Side-chain changes in a nanobody designed against a Rieske protein

The target is a Rieske (2Fe-2S) protein from an Omnitrophica bacterium, with the sequence: MPEYIPVFDVQDLPEEGLKALEVNGRAILIGRVNHQLVAFLDRCPHAAKPLKIGKLRGTELKCAWHGWTFDVLTGKSVPDHPAFRLTQYPVKIEGSKVLIIPPEPPQTSSL

The binder is a 126-residue nanobody, whose starting sequence is: QVQLVESGGGLVQAGGSLRLSCAVSGRISSASAMGWFRQAPGKEREFVATIDWGDGDTLYADSVKGRFTISRDTAKNMVFLQMNSLKIEDTALYYCAVQQFIEVDVDNLSDQFDYWGQGTQVTVSS

Predicted complex (target, then binder):
Amino acid sequence: MPEYIPVFDVQDLPEEGLKALEVNGRAILIGRVNHQLVAFLDRCPHAAKPLKIGKLRGTELKCAWHGWTFDVLTGKSVPDHPAFRLTQYPVKIEGSKVLIIPPEPPQTSSL
Amino acid sequence: QVQLVESGGGLVQAGGSLRLSCAVSGRISSASAMGWFRQAPGKEREFVATIDWGDGDTLYADSVKGRFTISRDTAKNMVFLQMNSLKIEDTALYYCAVQQFIEVDVDNLSDQFDYWGQGTQVTVSS
Repeated sequence: MPEYIPVFDVQDLPEEGLKALEVNGRAILIGRVNHQLVAFLDRCPHAAKPLKIGKLRGTELKCAWHGWTFDVLTGKSVPDHPAFRLTQYPVKIEGSKVLIIPPEPPQTSSL
Repeated sequence: QVQLVESGGGLVQAGGSLRLSCAVSGRISSASAMGWFRQAPGKEREFVATIDWGDGDTLYADSVKGRFTISRDTAKNMVFLQMNSLKIEDTALYYCAVQQFIEVDVDNLSDQFDYWGQGTQVTVSS
């Protein structure tokens, strides 16, 4: 059964912003935006490019490659296209630790 | 903590080439991005190139696209910048940097990078 795992100390979490880390072979962005915990795959759903070098303005993260924009609280593209949403993960703070229900490990390449 | 040491800078004539190296001591997460930035005297630090450590995806500033190539060697913990067709405008102190955090409401990409080397000077003469 998938369970929460600790991923880092709360003191390493910026007050507002995202931290990139690897969990189960996948790059994940985890942090606080608008005082809310978020965790999502570091892959733009449009072209599978990393989101970590994008621009985060308020709650909206703009991909650096093609300019697609996502609300990191809801996972929705802006404007919303249901086929193009962030892959989000449950995240919480417990004591001094940030915990996530981790992604499934990557499968064989599906080219 | 991560330490970064750049090398390979120098004096070169316009149209020439240089290859910069960045040796990284410490662990680099596969989720991290590595980048090259530059700063000319009296100017803001500007983005040059970035590479995703895990999958090798690259992004370039428009001013260097087609002339510069960023690459990495994960086994040696190194990042490189191959600079071809150098112009006088490329004269600057070149920095290697690592990103681990994404800050809200920052305009300059350099503010997204957490650890920096001391830089290596590139001087392009006519």

The site comprises target strand residues L18 to E22, L56 and R57, together with loops bearing K49, P50, K52, I53 and W65. The binder's CDR1 lies against A20 to E22, its CDR2 covers P50 and W65, and its CDR3 forms backbone hydrogen bonds with L18, A20 and L56. All three loops reach the target's K52. Numbering is sequential along each chain and follows no antibody scheme.

Every structure and binding outcome here comes from computation, not measurement. Each mutant carries changes to the binder and is compared with the reference, the best design up to that point.

Mutant D52→Y has greatly diminished predicted binding. In the reference, this CDR2 aspartate rests against the target's P50 and forms a salt bridge with K52, despite lying near the like-charged D42. The mutant cannot be placed reliably on the target. Tyrosine would remove the repulsion, but the lost salt bridge and the bulky ring probably cost more.

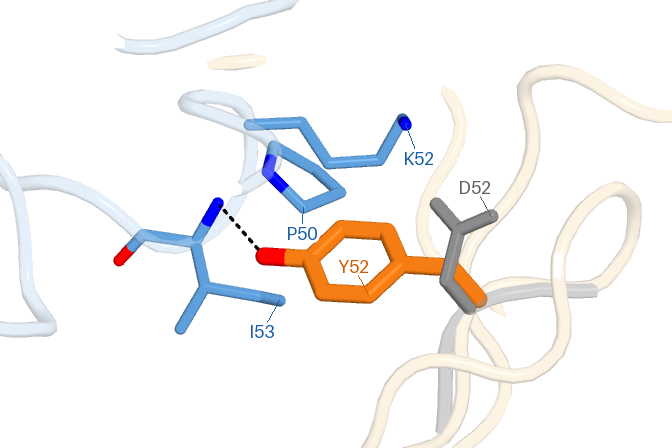
D52→Y near target P50, K52 and I53, with the old side chain gray, the new one orange and target residues blue. Only one of the repeated predictions is pictured each time, with dashes for its possible hydrogen bonds; the text follows the consensus of the predictions, so the two can differ.

The affinity of the L59→A, D107→I mutant is estimated to be far below that of the reference. L59 in CDR2 normally lies against the target's I53 and W65, while D107 in CDR3 pairs with its R57. No dependable complex emerges. Giving up either the nonpolar contact or the salt bridge could be responsible, and the two cannot be separated here.

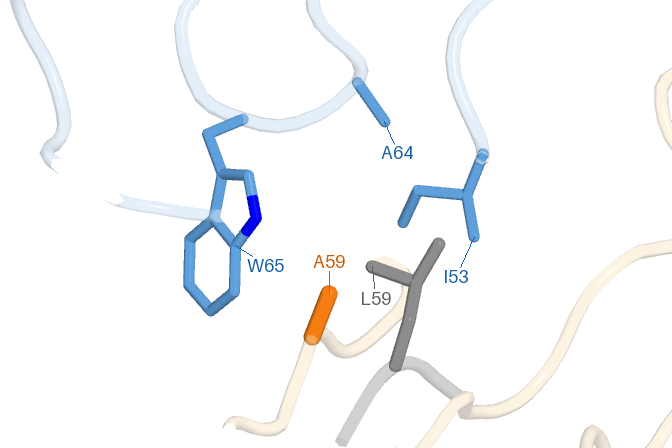
L59→A beside target I53, A64 and W65.

The modeled complex suggests that E103→G tightens binding. This CDR3 position only grazes the target's L56 before and after, so direct contacts do not explain the gain. Glycine may let the loop settle more comfortably, or shedding a charge may help. The mutant becomes the reference.

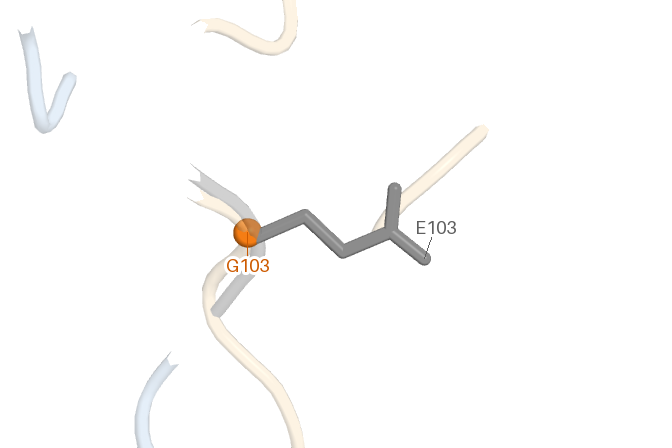
E103→G, with no target residue near enough to be drawn.

Mutant L59→P behaves as a weaker binder in the prediction. Proline still meets the target's I53 and W65, but the binder's I102, over in CDR3, loses contact with target L29 and L56. The constrained backbone and shorter side chain may shift the way the whole nanobody sits. Leucine is retained.

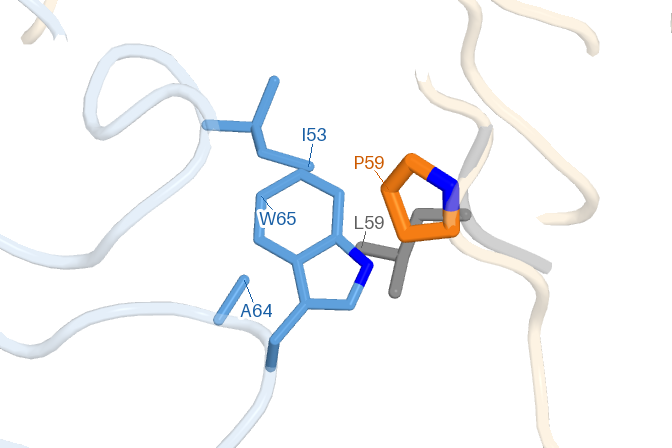
L59→P beside target I53, A64 and W65.

For D105→N, the binding outlook is likely neutral. Both residues at this CDR3 position make a backbone hydrogen bond with the target's L56 and also bond to the backbone of G58. A short polar group apparently serves with or without a negative charge. The reference keeps its aspartate.

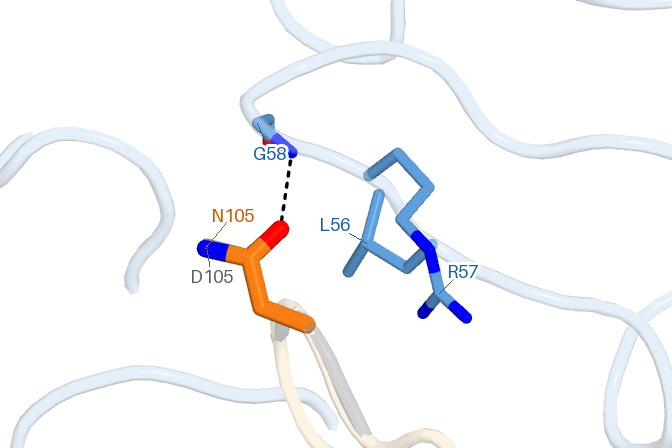
D105→N alongside target L56, R57 and G58.

Upon T58→L, the complex is predicted to form about as readily. The CDR2 threonine only brushes the target's W65, whereas the leucine hydrogen-bonds to it through the binder's backbone. That bond needs no particular side chain and brings no evident advantage, so the change is not kept.

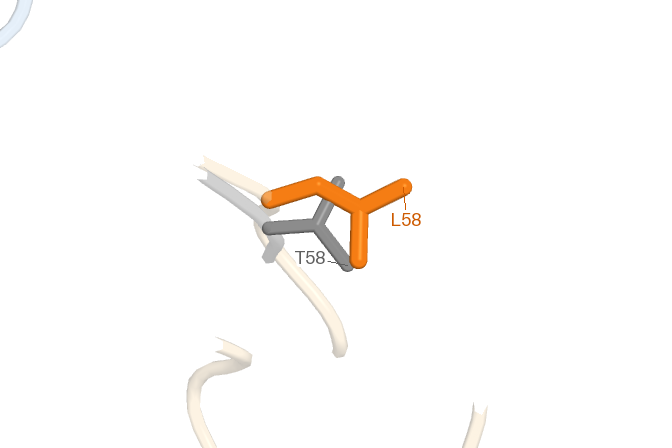
T58→L, with no target residue within drawing range.

Mutant D57→S has enhanced predicted binding. The CDR2 aspartate forms a salt bridge with the target's K49 and lies against P50. Serine gives up the bridge, keeps P50 and adds contact with W65. A small neutral residue plausibly suits these two rings better than a carboxylate, and an exposed salt bridge is often worth little. This mutant, which also carries G103, becomes the reference.

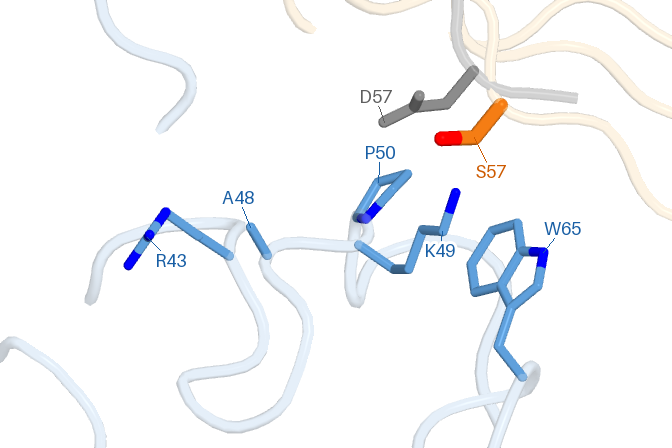
D57→S among target R43, A48, K49, P50 and W65.

With D105→N made in this new background, affinity is estimated to be close to that of the reference. Asparagine again preserves the hydrogen bonds to the backbone of target L56 and G58, supporting the view that the charge is dispensable. D105 stays.

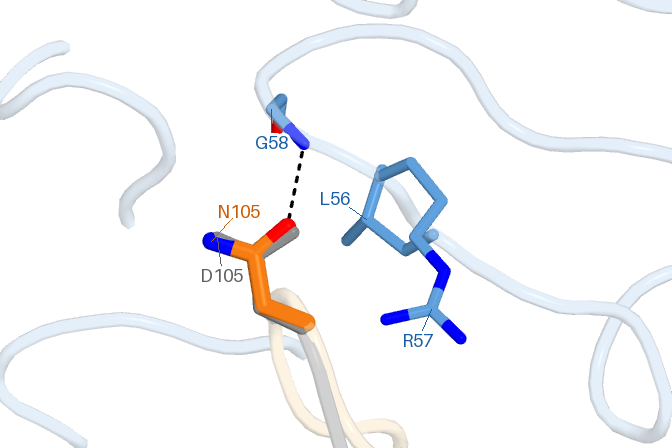
D105→N in the S57 background, next to target L56, R57 and G58.

Modeling suggests that S32→V leaves binding essentially unchanged. Serine and valine at this CDR1 position both make only glancing contact with the target's K52, so the added nonpolar surface seems to find little to cover. The change is set aside.

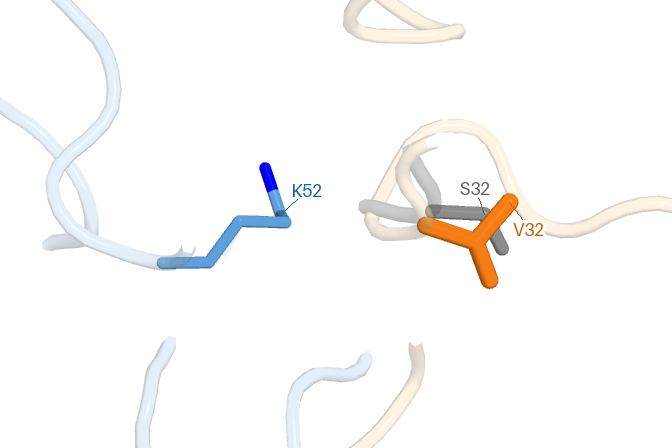
S32→V near target K52.

Mutant A33→D, I102→Y is predicted to be a severely compromised binder. In the reference, A33 of CDR1 sits against the target's K52 and I53. I102 bonds to L18 through the backbone and nestles among target L18, L29, K52 and L56. The mutant has no trustworthy placement. A carboxylate may be poorly accommodated beside I53, or tyrosine may overfill the space around position 102, but neither is tested alone.

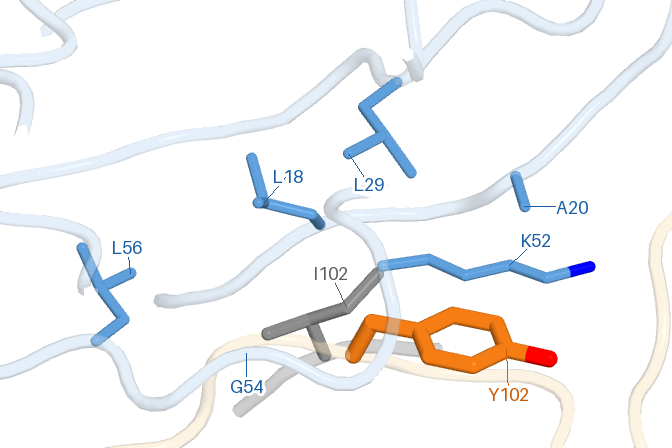
I102→Y surrounded by target L18, A20, L29, K52, G54 and L56.

For S32→D with I102→P, the binding outlook is likely positive. D32 lightly touches the target's A20 as well as K52, without forming a salt bridge. P102 retains contact with L18 and K52 but no longer reaches L29 or L56. It also keeps the backbone bond to L18, necessarily through its carbonyl, since proline has no amide hydrogen. Elsewhere, the binder's F101 gains contact with target K19, while its A31 loses E22 and its A33 and T50 lose I53.

These contacts do not clearly account for the gain. Proline may hold CDR3 in a suitable shape, and aspartate may benefit from the nearby lysine, but neither can be credited individually. Both changes pass into the reference.

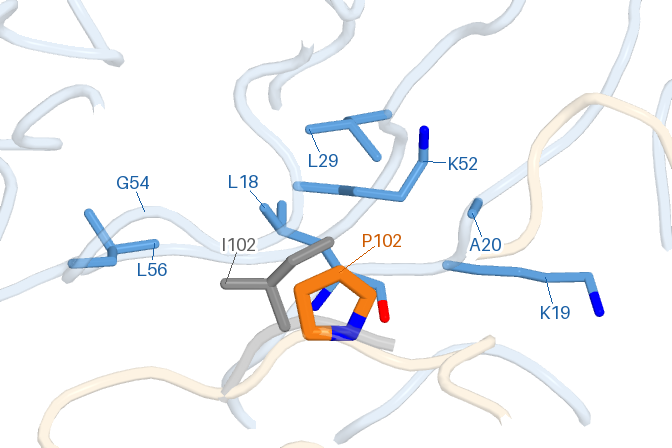
I102→P surrounded by target L18, K19, A20, L29, K52, G54 and L56.

Upon the reversion S57→D, the complex is predicted to form far less readily. Serine lies against the target's P50 and W65, and with aspartate restored the binding arrangement becomes uncertain. Earlier designs could be placed with D57, so its cost appears to depend on the background. Perhaps the loops carrying D32 and P102 leave less latitude for a carboxylate here. Serine remains.

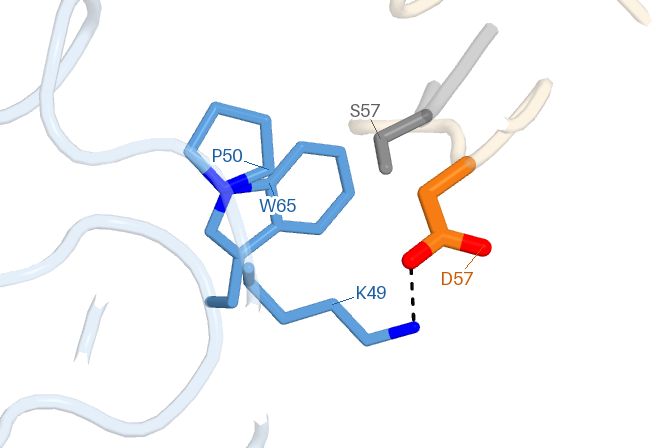
S57→D beside target K49, P50 and W65.

Mutant D105→R has sharply diminished predicted binding. Arginine keeps the backbone bond with the target's L56 but loses the bond to G58. The binder's V104 gains contact with target E16 and its Q112 bonds to the backbone of G54, while its D55 leaves P50. Since asparagine is tolerated, loss of the negative charge is an unlikely explanation. More probably, arginine is too long to bond to G58 and places a positive charge near the target's R57.

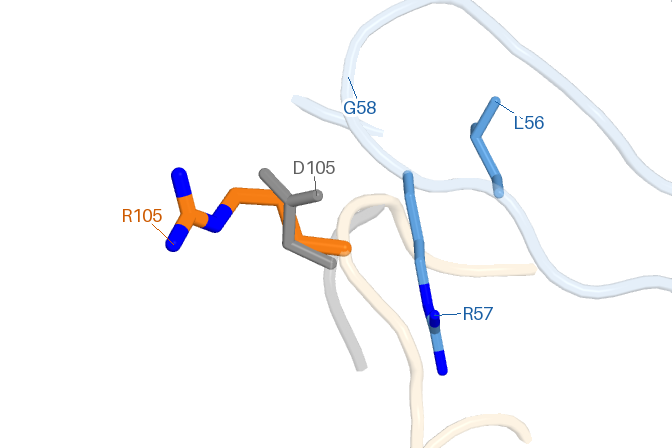
D105→R alongside target L56, R57 and G58.

The affinity of the A33→W, Q112→H mutant is estimated to fall far short of the reference. A33 sits against the target's K52, whereas Q112 has no persistent contact with the target. The mutant yields no reliable complex. Crowding by tryptophan is the more natural suspect, although a contribution from histidine cannot be excluded.

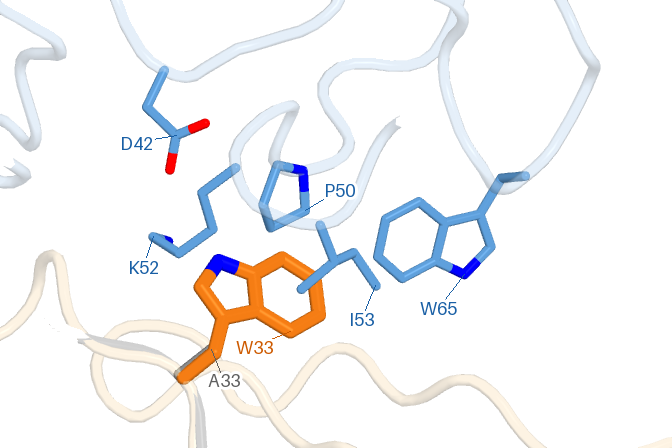
A33→W laid onto the earlier design's pose, among target D42, P50, K52, I53 and W65.

The model suggests that Q99→A greatly loosens binding. This CDR3 glutamine lies along the target's K52 and hydrogen-bonds to its backbone. Alanine has neither the reach nor the amide to do the same, which probably explains why the mutant finds no well-defined position on the target.

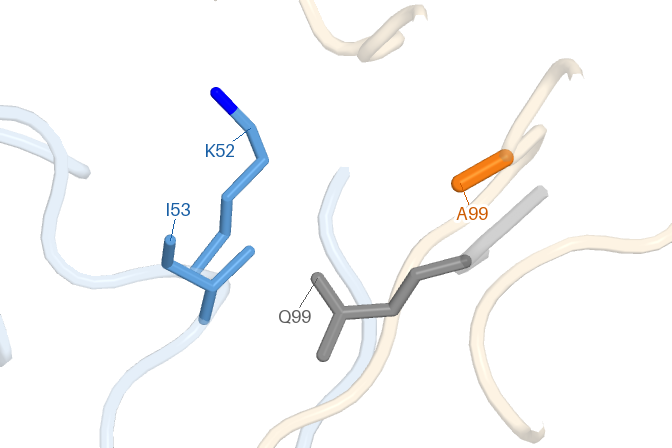
Q99→A near target K52 and I53.

Mutant F101→L behaves as a much poorer binder in the prediction. The CDR3 phenylalanine rests against the target's K19, and with leucine the placement becomes unreliable. Nonpolar character alone seems insufficient. A flat ring may cover the lysine's hydrocarbon chain better, and may steady the neighboring backbone bonds from binder positions 100 and 102.

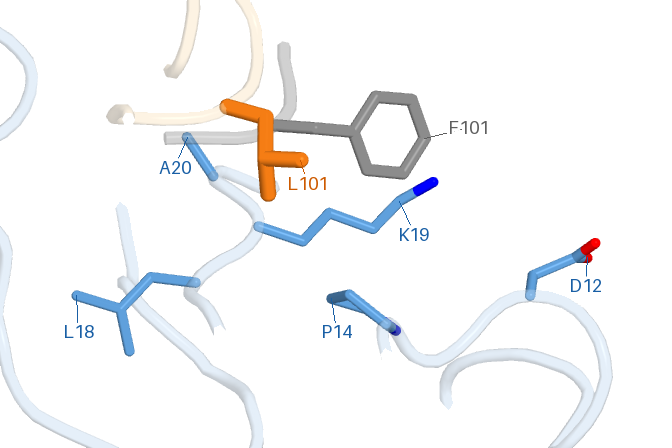
F101→L near target D12, P14, L18, K19 and A20.

For A33→F with S57→N, the binding outlook is likely strongly negative. The reference has A33 against the target's K52 and S57 against P50 and W65, but the mutant gives no credible arrangement to compare. Phenylalanine may crowd the lysine, and asparagine, similar in shape to aspartate, may fit poorly beside the two rings. Either could be responsible, and neither is kept.

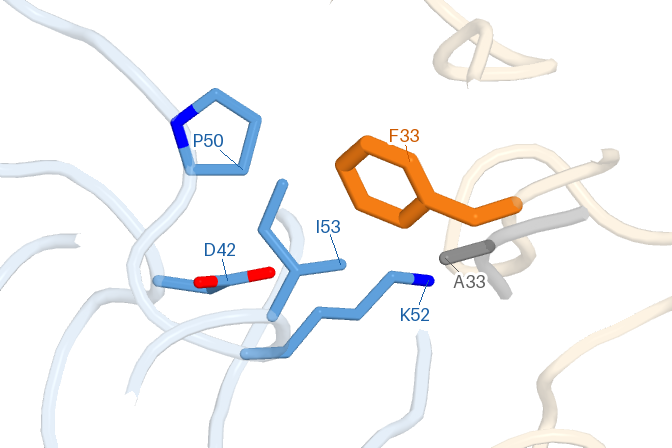
A33→F among target D42, P50, K52 and I53.

The best design overall carries S32→D, D57→S, I102→P and E103→G. It has a confidently modeled interface and far better predicted binding than the start. Its sequence is: QVQLVESGGGLVQAGGSLRLSCAVSGRISSADAMGWFRQAPGKEREFVATIDWGDGSTLYADSVKGRFTISRDTAKNMVFLQMNSLKIEDTALYYCAVQQFPGVDVDNLSDQFDYWGQGTQVTVSS

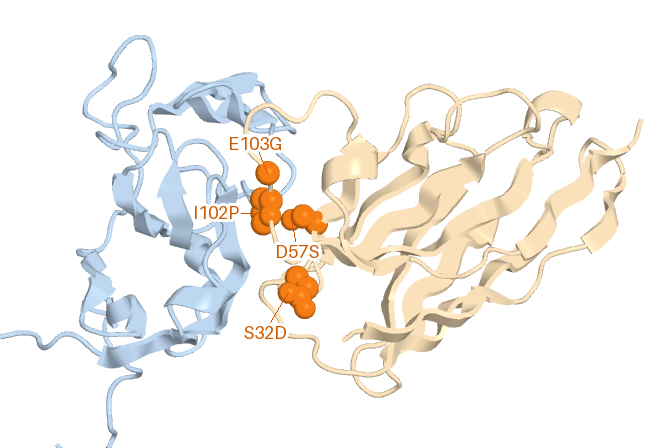
The whole final complex, with the target pale blue, the binder pale orange and the side chains that differ from the start as orange spheres.

The predictions favor a binder that closely surrounds the target's K52, with aspartate at binder position 52 for the salt bridge and glutamine at 99 to reach the lysine's backbone. Alanine at 33 appears to suit the same space. Every mutant with a charged or aromatic residue there fares far worse, although each also carries another change. Over the target's P50, I53 and W65, the favored binder residues are serine at 57 and leucine at 59, with aspartate at 57 and proline at 59 best avoided.

In CDR3, the favored design keeps backbone bonds to target L18, A20 and L56, phenylalanine at 101 against K19, and glycine at 103. Position 105 accepts aspartate or asparagine, which can bond to target G58, but not arginine. Proline at 102 and aspartate at 32 are supported only as a pair, and the salt bridge from binder D107 to target R57 is retained without being tested alone. Positions 32 and 58 tolerate the nonpolar residues tried, whereas added bulk around the target's K52 is consistently associated with poorer predicted binding.